Fitting a nanobody to a fungal thioesterase domain

How do you cover a patch of hydrophobic side chains while satisfying the backbone groups and charges in and around it? That is the problem at this site on a thioesterase domain-containing protein from Pezizomycotina. All structures and binding outcomes here are computer predictions, with no measurement behind them.

Target sequence: MRRNSPIYEFLLSDILLVSASKGVVTARLPVKLCHLNSKGTLHGTVSACLTDWAGGLAIATHGREKTGVSTDIHTTFLSTAKEGDVLEIEGRTDKVGGTLAFTSVEIRKVGEDGASGVVAMGSHTKYVKQ

Starting nanobody: QVQLQESGGGLVQAGGSLRLSCTTSGLTSGIEDMSWFRQAPGEEREFVGAIPLRTGYTDYADSVKGRFTISRDNAKNTFYLQMNSLKTEDTAVYYCAAVVTDDDGRLAPALYWGQGTQVTVSS

A model of the two together, with the target as the first chain:
Amino acid sequence: MRRNSPIYEFLLSDILLVSASKGVVTARLPVKLCHLNSKGTLHGTVSACLTDWAGGLAIATHGREKTGVSTDIHTTFLSTAKEGDVLEIEGRTDKVGGTLAFTSVEIRKVGEDGASGVVAMGSHTKYVKQ
Amino acid sequence: QVQLQESGGGLVQAGGSLRLSCTTSGLTSGIEDMSWFRQAPGEEREFVGAIPLRTGYTDYADSVKGRFTISRDNAKNTFYLQMNSLKTEDTAVYYCAAVVTDDDGRLAPALYWGQGTQVTVSS
């Protein structure tokens, strides 16, 4: 069986789901060469893709088979990451209604000294009515 | 519709081995990620290990590294958790979870869970 999402396959093939409860998911993604811009730092489109992905997955924790289609995705870029860093992505549902679901995403860099910086924050709204 | 079925749980003595299976069916798109989780009574569900679609890199919780191995058999649509050198602390209900790309026009992944299989490690 093959994935039907070439963008997720290209950018997120190494993503690992490391926690899931109702309304909250946490994943980790090692930053590799394919995630970098020409300056060697995390490309903003990777953070946007993670906002898309994690918001949808957070909705899925409510037991829905389908997570709908996006109406809005917003990503605020706060700091950078480099090859070899590990990103930790938290997706949360803020509200899941019959028509719209609202999610928040936080992307952090896991640091060696126990400190982590917020790389990006985002929101993702989906139309979930069938 | 996607379904996950765990099997292989049971009672085993400490130091023993057990292999859990997670069989998938009803897939209309590819599995993006398979994860094993466990939950002991009174505790939160915790990550055990995962295998991403692009095989070759697996990751495990520190508490099970070197003892547990995830593998898959794509011909049988089955994922395995080989558990060796079992400890009483490994007693839990074990769940598989699949992140699946939906091919009906949705942009975000879907998440499916199995019903869980009990593993009991006696001293």
């Amino acid at each position: 069986m093959r994935r039907n999402s070439p963008i997720y396959e290209f950018l997120l093939s190494d993503i690992l789901l490391v926690s899931a409860s109702k309304g909250v998911v946490t994943a980790r993604l090692p930053v590799k060469l394919c995630h970098l811009n020409s300056k060697g730092t995390l490309h903003g489109t990777v953070s946007a893709c993670l906002t898309d992905w994690a918001g949808g997955l957070a909705i899925a924790t409510h037991g829905r088979e389908k997570t709908g289609v996006s109406t809005d995705i917003h990503t605020t870029f706060l700091s950078t990451a480099k090859e070899g860093d590990v990103l930790e992505i938290e997706g949360r549902t803020d509200k899941v209604g019959g028509t719209l679901a609202f999610t928040s995403v936080e992307i952090r860099k896991v640091g060696e000294d126990g400190a982590s910086g917020v790389v990006a924050m985002g929101s993702h709204t989906k139309y979930v009515k069938q | 519709q996607v379904q996950l079925q765990e099997s292989g749980g049971g009672l085993v003595q400490a130091g023993g081995s057990l292999r859990l299976s997670c069989t998938t069916s009803g897939l209309t798109s590819g599995i993006e990620d398979m994860s094993w989780f466990r939950q002991a009574p009174g505790e939160e569900r915790e990550f055990v290990g995962a295998i991403p679609l692009r095989t070759g890199y697996t990751d495990y919780a520190d508490s099970v590294k070197g003892r547990f191995t995830i593998s898959r058999d794509n011909a049988k649509n089955t994922f395995y958790l080989q558990m060796n050198s079992l400890k009483t602390e490994d007693t839990a209900v074990y769940y598989c979870a699949a992140v699946v790309t939906d091919d009906d026009g949705r942009l975000a992944p879907a998440l499916y869970w199995g019903q869980g299989t009990q593993v009991t490690v006696s001293s």

Numbering runs sequentially along each chain, without an antibody scheme. In the starting model, binder Asp33 and Ser35 hydrogen bond to the backbone of target Leu17, on a strand also covered by CDR2 and framework residues. CDR3 lies across target Tyr8, Trp53 and Leu57, all in helices, and reaches the loop around target Lys66. Each variant edits the baseline, meaning the best nanobody so far.

For the Gly30Thr/Leu111Tyr variant, predicted affinity declines sharply. In the baseline, CDR1 Gly30 makes a backbone hydrogen bond with target Arg2, while CDR3 Leu111 grazes target Leu17, Ala20, Leu57, Ala60 and Thr61. The variant has no reliable pose. Threonine may restrict a backbone that needs glycine's freedom, or tyrosine may be too bulky, but the effects cannot be separated here. Neither edit is kept.

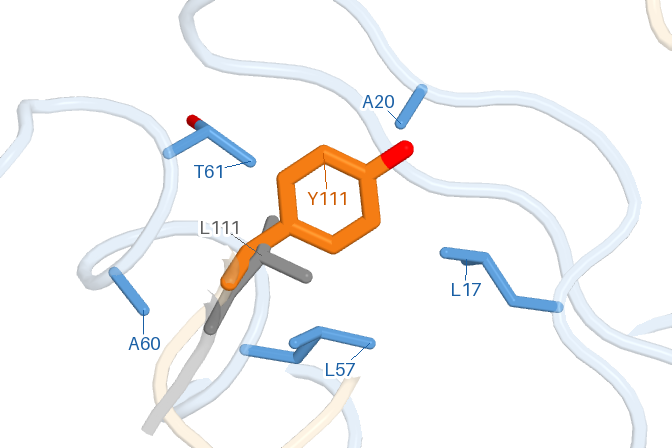
Leu111Tyr, with the old side chain in gray, the new one in orange, and target Leu17, Ala20, Leu57, Ala60 and Thr61 in blue. Only one of the repeated predictions is pictured each time, with dashes for its possible hydrogen bonds; some don't hold up in repeat predictions, and the text doesn't count them.

The Arg106Glu/Ala108Leu change in CDR3 seems to do little to predicted binding. Arg106 hydrogen bonds to the backbone of target Glu65 and rests against Lys66, whereas Glu106 makes a backbone hydrogen bond with target Gly68 and touches Val69. Leu108 replaces alanine's glancing contacts with packing against target Tyr8 and a backbone hydrogen bond to Lys126. However, binder Leu107 and Pro109 lose their contacts with that tyrosine. Gains and losses plausibly cancel, and the baseline stays.

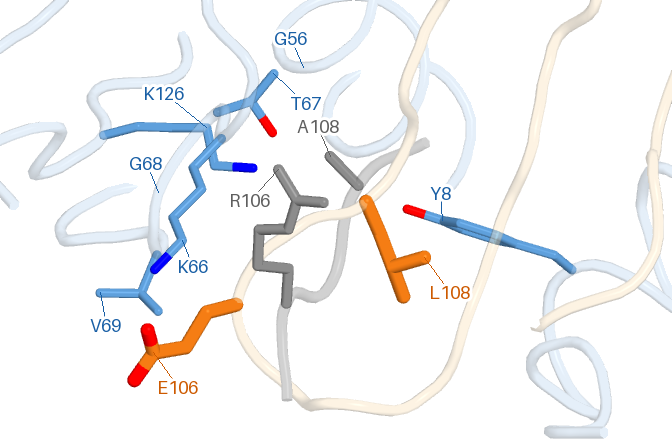
Arg106Glu/Ala108Leu beside target Tyr8, Lys126 and the loop from Lys66 to Val69.

Against the target, the Ile31Asp variant is predicted to perform worse than the baseline. This CDR1 isoleucine only brushes target Arg3, and the aspartate version cannot be placed with confidence, so contacts do not explain the loss. Perhaps the hydrophobic side chain helps shape its own loop.

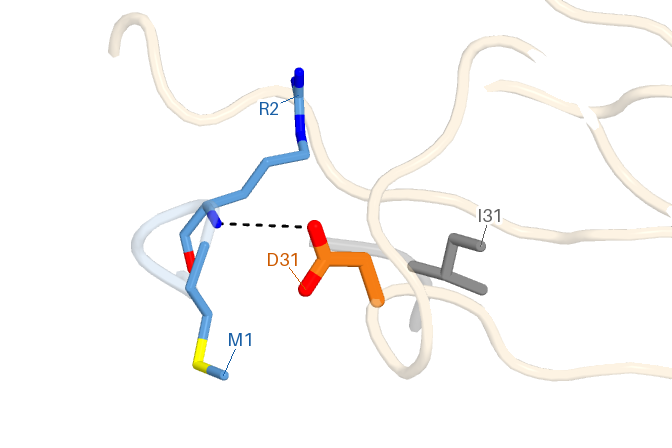
Ile31Asp near target Met1 and Arg2.

In the Leu111Phe variant, the modelled interaction is weakened. Leucine's light contacts around target Leu17 and Leu57 might suggest room for a ring, yet no dependable pose emerges with phenylalanine. Together with the earlier tyrosine variant, this suggests that an aromatic group fits poorly here. A loose contact need not mean an empty pocket.

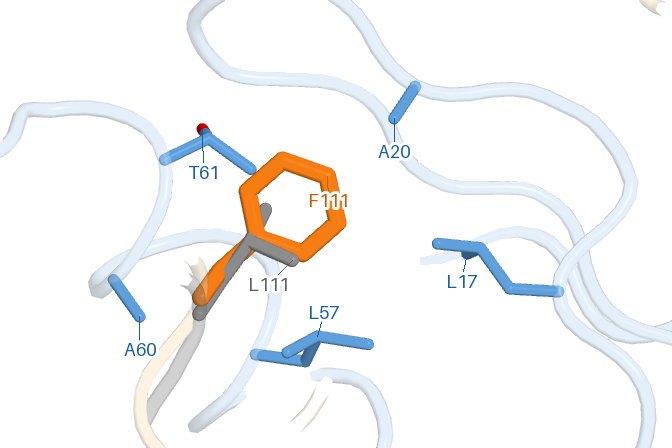
Leu111Phe among target Leu17, Ala20, Leu57, Ala60 and Thr61.

The effect of Glu32Gln on computed target engagement is a large improvement. In CDR1, Glu32 forms a salt bridge with target Arg3 and a hydrogen bond to Trp53. Gln32 gives up the salt bridge, keeps the tryptophan bond, and adds a hydrogen bond to the backbone of target Leu12 and packing against Ile15. Binder Thr55 and Thr101 also gain contacts with target Asp14 and Tyr8, respectively.

Glutamine has nearly the same shape as glutamate, but its amide can donate a hydrogen bond to a backbone carbonyl and costs less to bury. That probably outweighs the lost charge pair. This variant becomes the baseline.

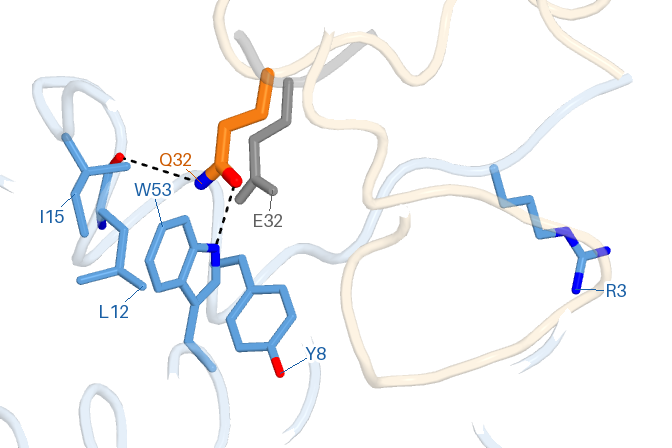
Glu32Gln with target Arg3, Tyr8, Leu12, Ile15 and Trp53.

Judged against this new baseline, the Ala50Gln variant's predicted hold is much looser. Ala50 in CDR2 sets its methyl group against target Leu16, and with glutamine the complex has no trustworthy arrangement. A longer, polar side chain probably cannot fit this close hydrophobic contact.

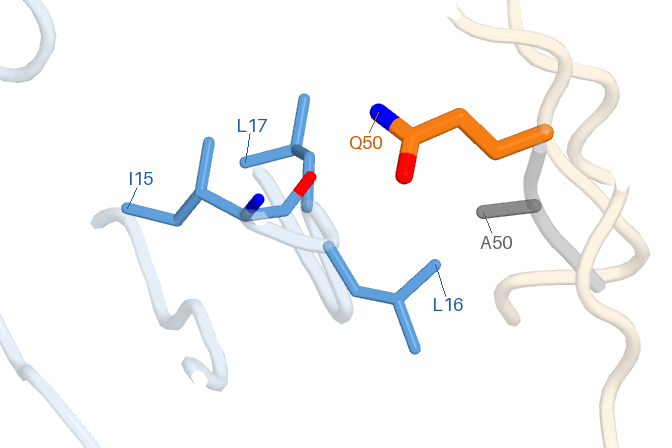
Ala50Gln beside target Ile15, Leu16 and Leu17.

For Ala110Leu/Leu111Pro, computed affinity falls steeply. Both original CDR3 residues lightly touch the target helix bearing Leu57 and Ala60, and the variant's placement is too uncertain to give new contacts. Leucine could crowd that helix, while proline removes a backbone NH and could distort the binder's loop. Either or both may be responsible.

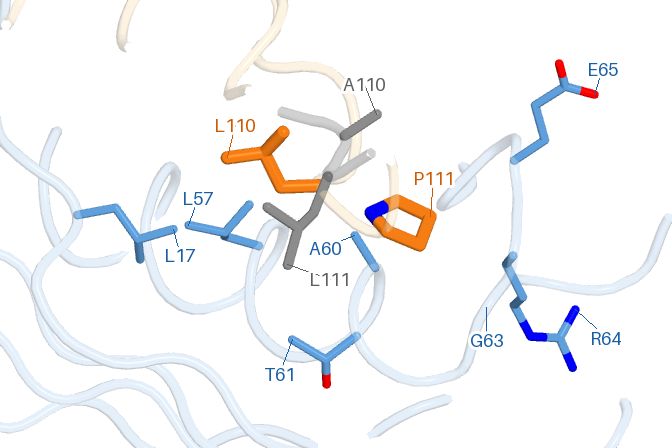
Ala110Leu/Leu111Pro laid onto the earlier design's pose, near target Leu17, Leu57, Ala60 and Thr61.

The Leu27Phe/Ser35Asn change in CDR1 seems to hurt predicted binding badly. Leu27 has no consistent target contact, whereas Ser35 hydrogen bonds to the backbone of target Leu17. No convincing pose remains. Asparagine may be too long to reproduce serine's bond, although an effect of phenylalanine on the loop cannot be excluded.

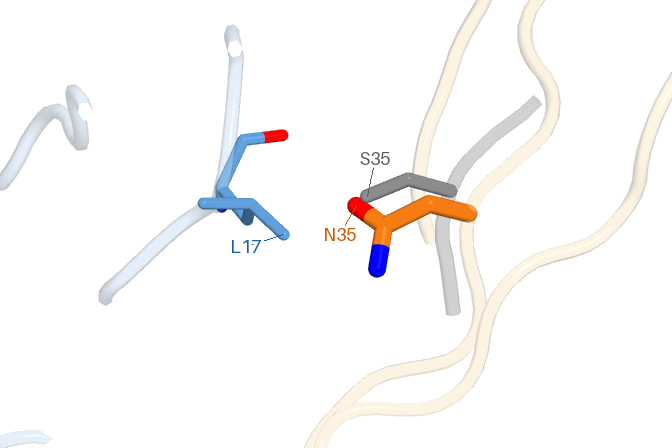
The Ser35Asn edit next to target Leu17.

Ser35Met is also predicted to perform far worse than the baseline, and this time the position is tested alone. Methionine removes the hydroxyl that can bond to the backbone of target Leu17 and adds bulk, again leaving the pose uncertain. Both replacements fit the idea that this spot needs a small hydrogen bonding group.

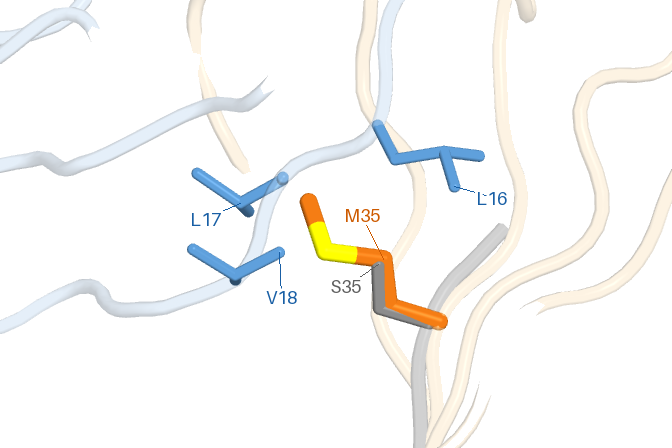
Ser35Met laid onto the earlier design's pose, beside target Leu16, Leu17 and Val18.

In the Asp33Tyr/Ala108Gly variant, the modelled interaction is greatly weakened. Tyr33 retains aspartate's contact with target Leu16 and its hydrogen bond to the Leu17 backbone, and adds packing against Leu17. But binder Ser35 loses its own bond to that backbone, and binder Pro52 loses target Asp14 and Leu16. Gly108, like alanine, only skims the target. The ring may displace its neighbors, though a more flexible CDR3 could also contribute.

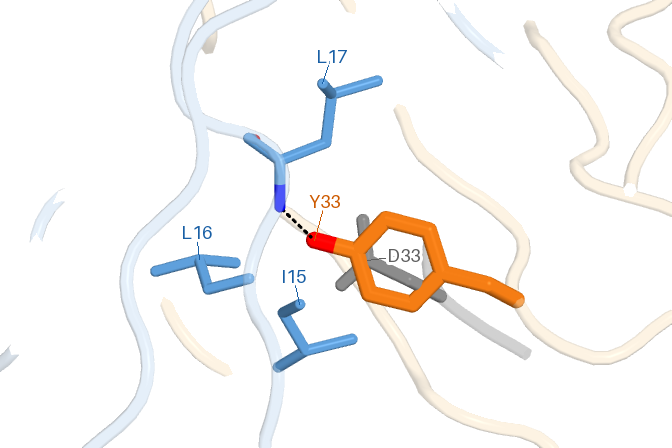
The Asp33Tyr edit with target Ile15, Leu16 and Leu17.

With Asp103Ser, computed engagement is comparable to the baseline. This CDR3 aspartate has no persistent target contact in the current model, while serine touches target Arg3. Small shifts elsewhere go both ways: binder Val99 gains target Trp53, for example, and binder Arg54 loses target Glu9. The edit is not carried forward.

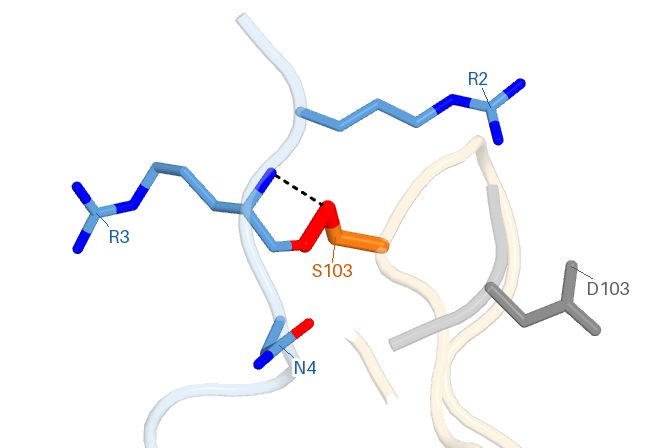
Asp103Ser, with the old binder laid onto the new pose, near target Arg2, Arg3 and Asn4.

The Thr101Val variant's predicted hold is neither firmer nor looser. Threonine and valine have similar branched shapes, and at this CDR3 position both lie against target Tyr8, so the hydroxyl appears dispensable. The baseline still carries only Glu32Gln.

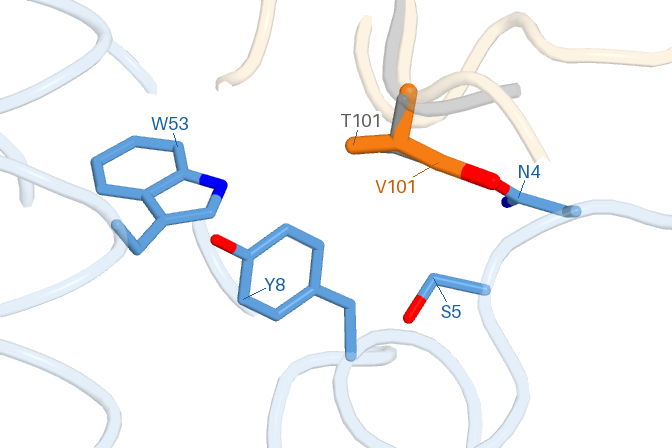
Thr101Val among target Asn4, Ser5, Tyr8 and Trp53.

For the Pro52Ala/Pro109Val variant, predicted affinity improves greatly. In CDR2, Ala52 keeps proline's contact with target Asp14 but loses Leu16. In CDR3, Val109 keeps target Tyr8, Trp53 and Leu57 but loses Gly56, while binder Leu107 gains target Thr67. These modest changes hardly explain so large a gain. Replacing proline frees the backbone and may let one or both loops settle better, with valine preserving the hydrophobic contact. Neither edit can be credited alone, and both join the baseline.

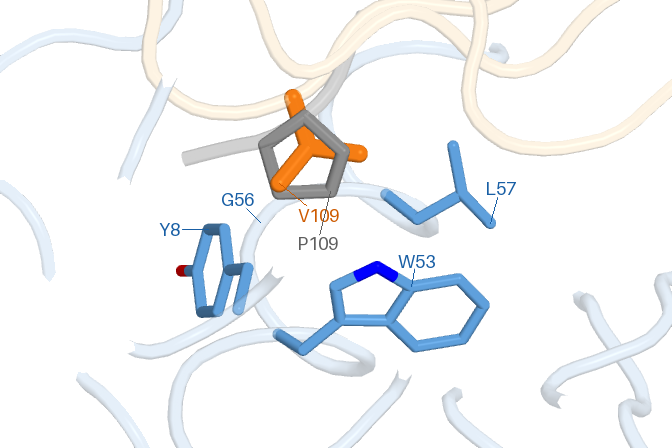
The Pro109Val edit against target Tyr8, Trp53, Gly56 and Leu57.

The Arg106Lys change seems to make no difference to predicted binding. In this baseline, Arg106 lies against target Lys66, putting like charges close together. Lys106 makes no lasting contact, and binder Leu107 loses target Thr67. Reduced repulsion may offset the lost packing, or this edge may simply contribute little. Arginine stays.

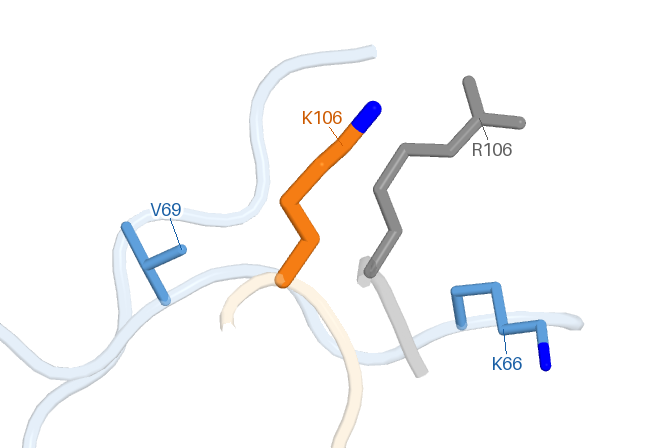
Arg106Lys near target Lys66 and Val69.

On the current baseline, Asp103Ser is predicted to perform on par with its parent. Serine reaches target Arg3 and Asn4 where aspartate has no steady partner, while binder Gln32 loses its bond to target Leu12 and binder Leu107 loses target Thr67. The edit is not kept, but it cautions against attributing glutamine's whole benefit to that hydrogen bond.

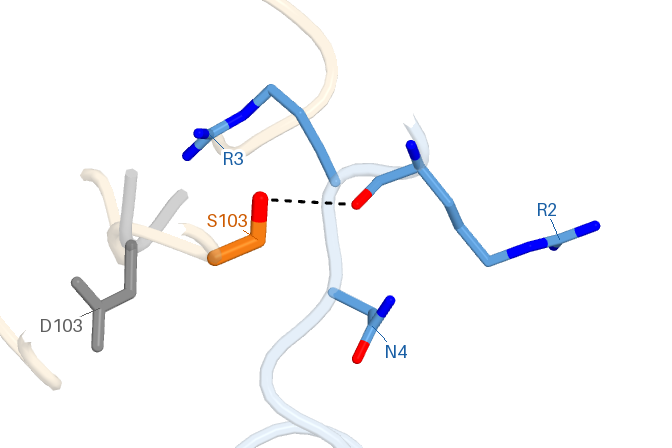
Asp103Ser beside target Arg2, Arg3 and Asn4.

In the Arg106Tyr variant, the modelled interaction is preserved. Tyrosine removes the positive charge beside target Lys66 but only grazes that loop. Binder Leu107 and Val109 lose target Thr67 and Trp53, respectively. Since neutralizing the position brings no gain, the repulsion is probably a minor cost, and the baseline is unchanged.

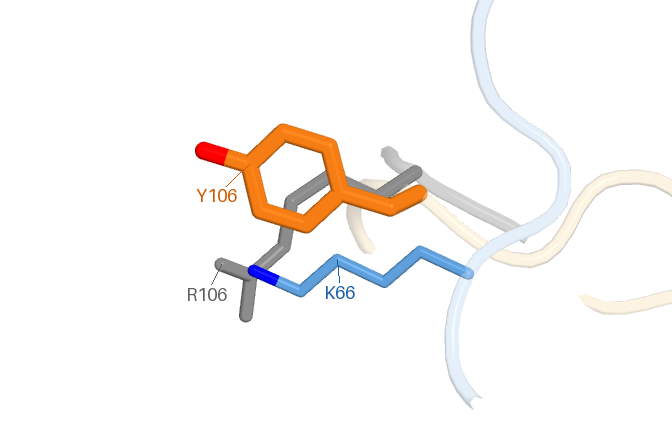
Arg106Tyr next to target Lys66.

Val99Leu greatly reduces computed engagement. Val99 in CDR3 bridges the target's strand and helix, touching Leu17, Trp53 and Leu57. Leucine loses target Leu17, and target Trp53 loses both its hydrogen bond with binder Gln32 and its packing with binder Val109. A new salt bridge from binder Asp59 to target Arg28 and contact from binder Leu111 to target Leu17 do not compensate. The longer, differently branched side chain probably disturbs a tightly fitted core, so valine stays.

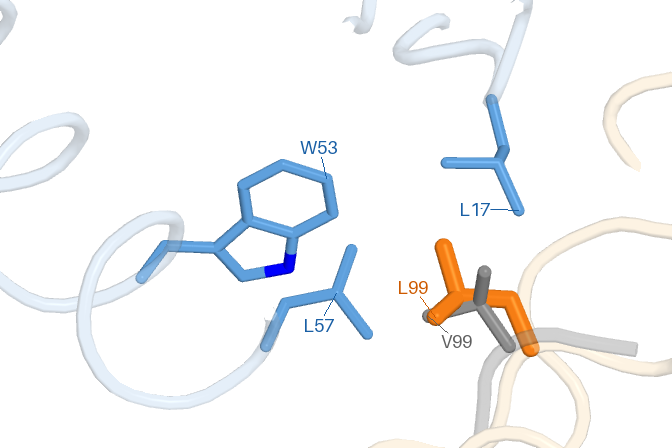
Val99Leu among target Leu17, Trp53 and Leu57.

Judged against the current baseline, Thr101Val again leaves the predicted hold about the same. Valine keeps threonine's contact with target Tyr8 and adds Ser5, while binder Gln32 loses its bond to target Leu12 and binder Leu107 loses target Thr67. Shape seems to matter more than polarity here, and the edit is not adopted.

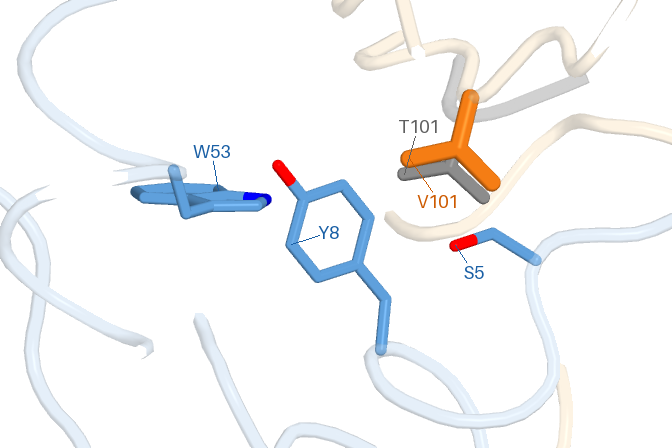
Thr101Val with target Ser5, Tyr8 and Trp53.

The best design overall is Glu32Gln/Pro52Ala/Pro109Val. It has a confidently modelled interface and is predicted to bind far better than the starting nanobody.

Final sequence: QVQLQESGGGLVQAGGSLRLSCTTSGLTSGIQDMSWFRQAPGEEREFVGAIALRTGYTDYADSVKGRFTISRDNAKNTFYLQMNSLKTEDTAVYYCAAVVTDDDGRLAVALYWGQGTQVTVSS

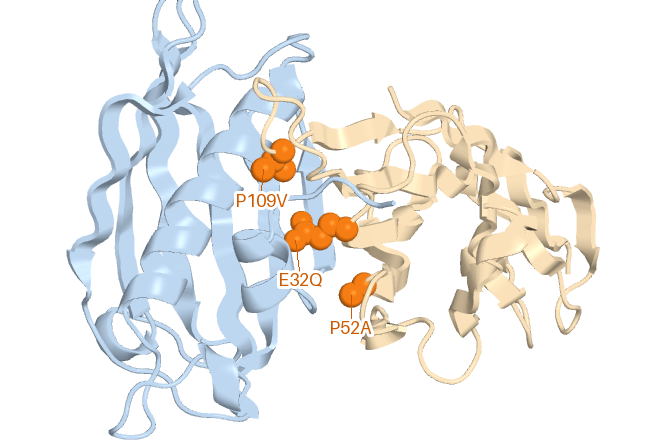
The whole final complex, with the target in pale blue, the binder in pale orange, and the side chains changed by Glu32Gln/Pro52Ala/Pro109Val as orange spheres.

So what does this target want? Along its strand, the predictions favor small binder residues at the closest approaches: Ser35 bonding to the backbone of target Leu17, and Ala50 against target Leu16. Binder Asp33 and Tyr57 also cover that leucine, while framework Phe37, Phe47 and Trp113 cover target Leu17 through Ala20. Binder Arg54 and Thr55 add polar contacts to target Glu9 and Asp14, although these, like the framework contacts, are untested by edits.

Around target Trp53, the predictions favor a neutral amide at binder position 32 and a compact valine at 99. They also favor Ala52 and Val109, taken as a pair, over the prolines. Binder position 101 accepts threonine or valine against target Tyr8, and positions 103 and 106 tolerate the replacements tried without benefit.

The predictions argue against extra bulk at binder positions 35, 50 and 99, an aromatic ring at 111, and aspartate at 31. Tyrosine at 33 and proline at 111 are suspect too, though each appears only alongside another edit. On this surface, they favor matching polarity and shape over adding size.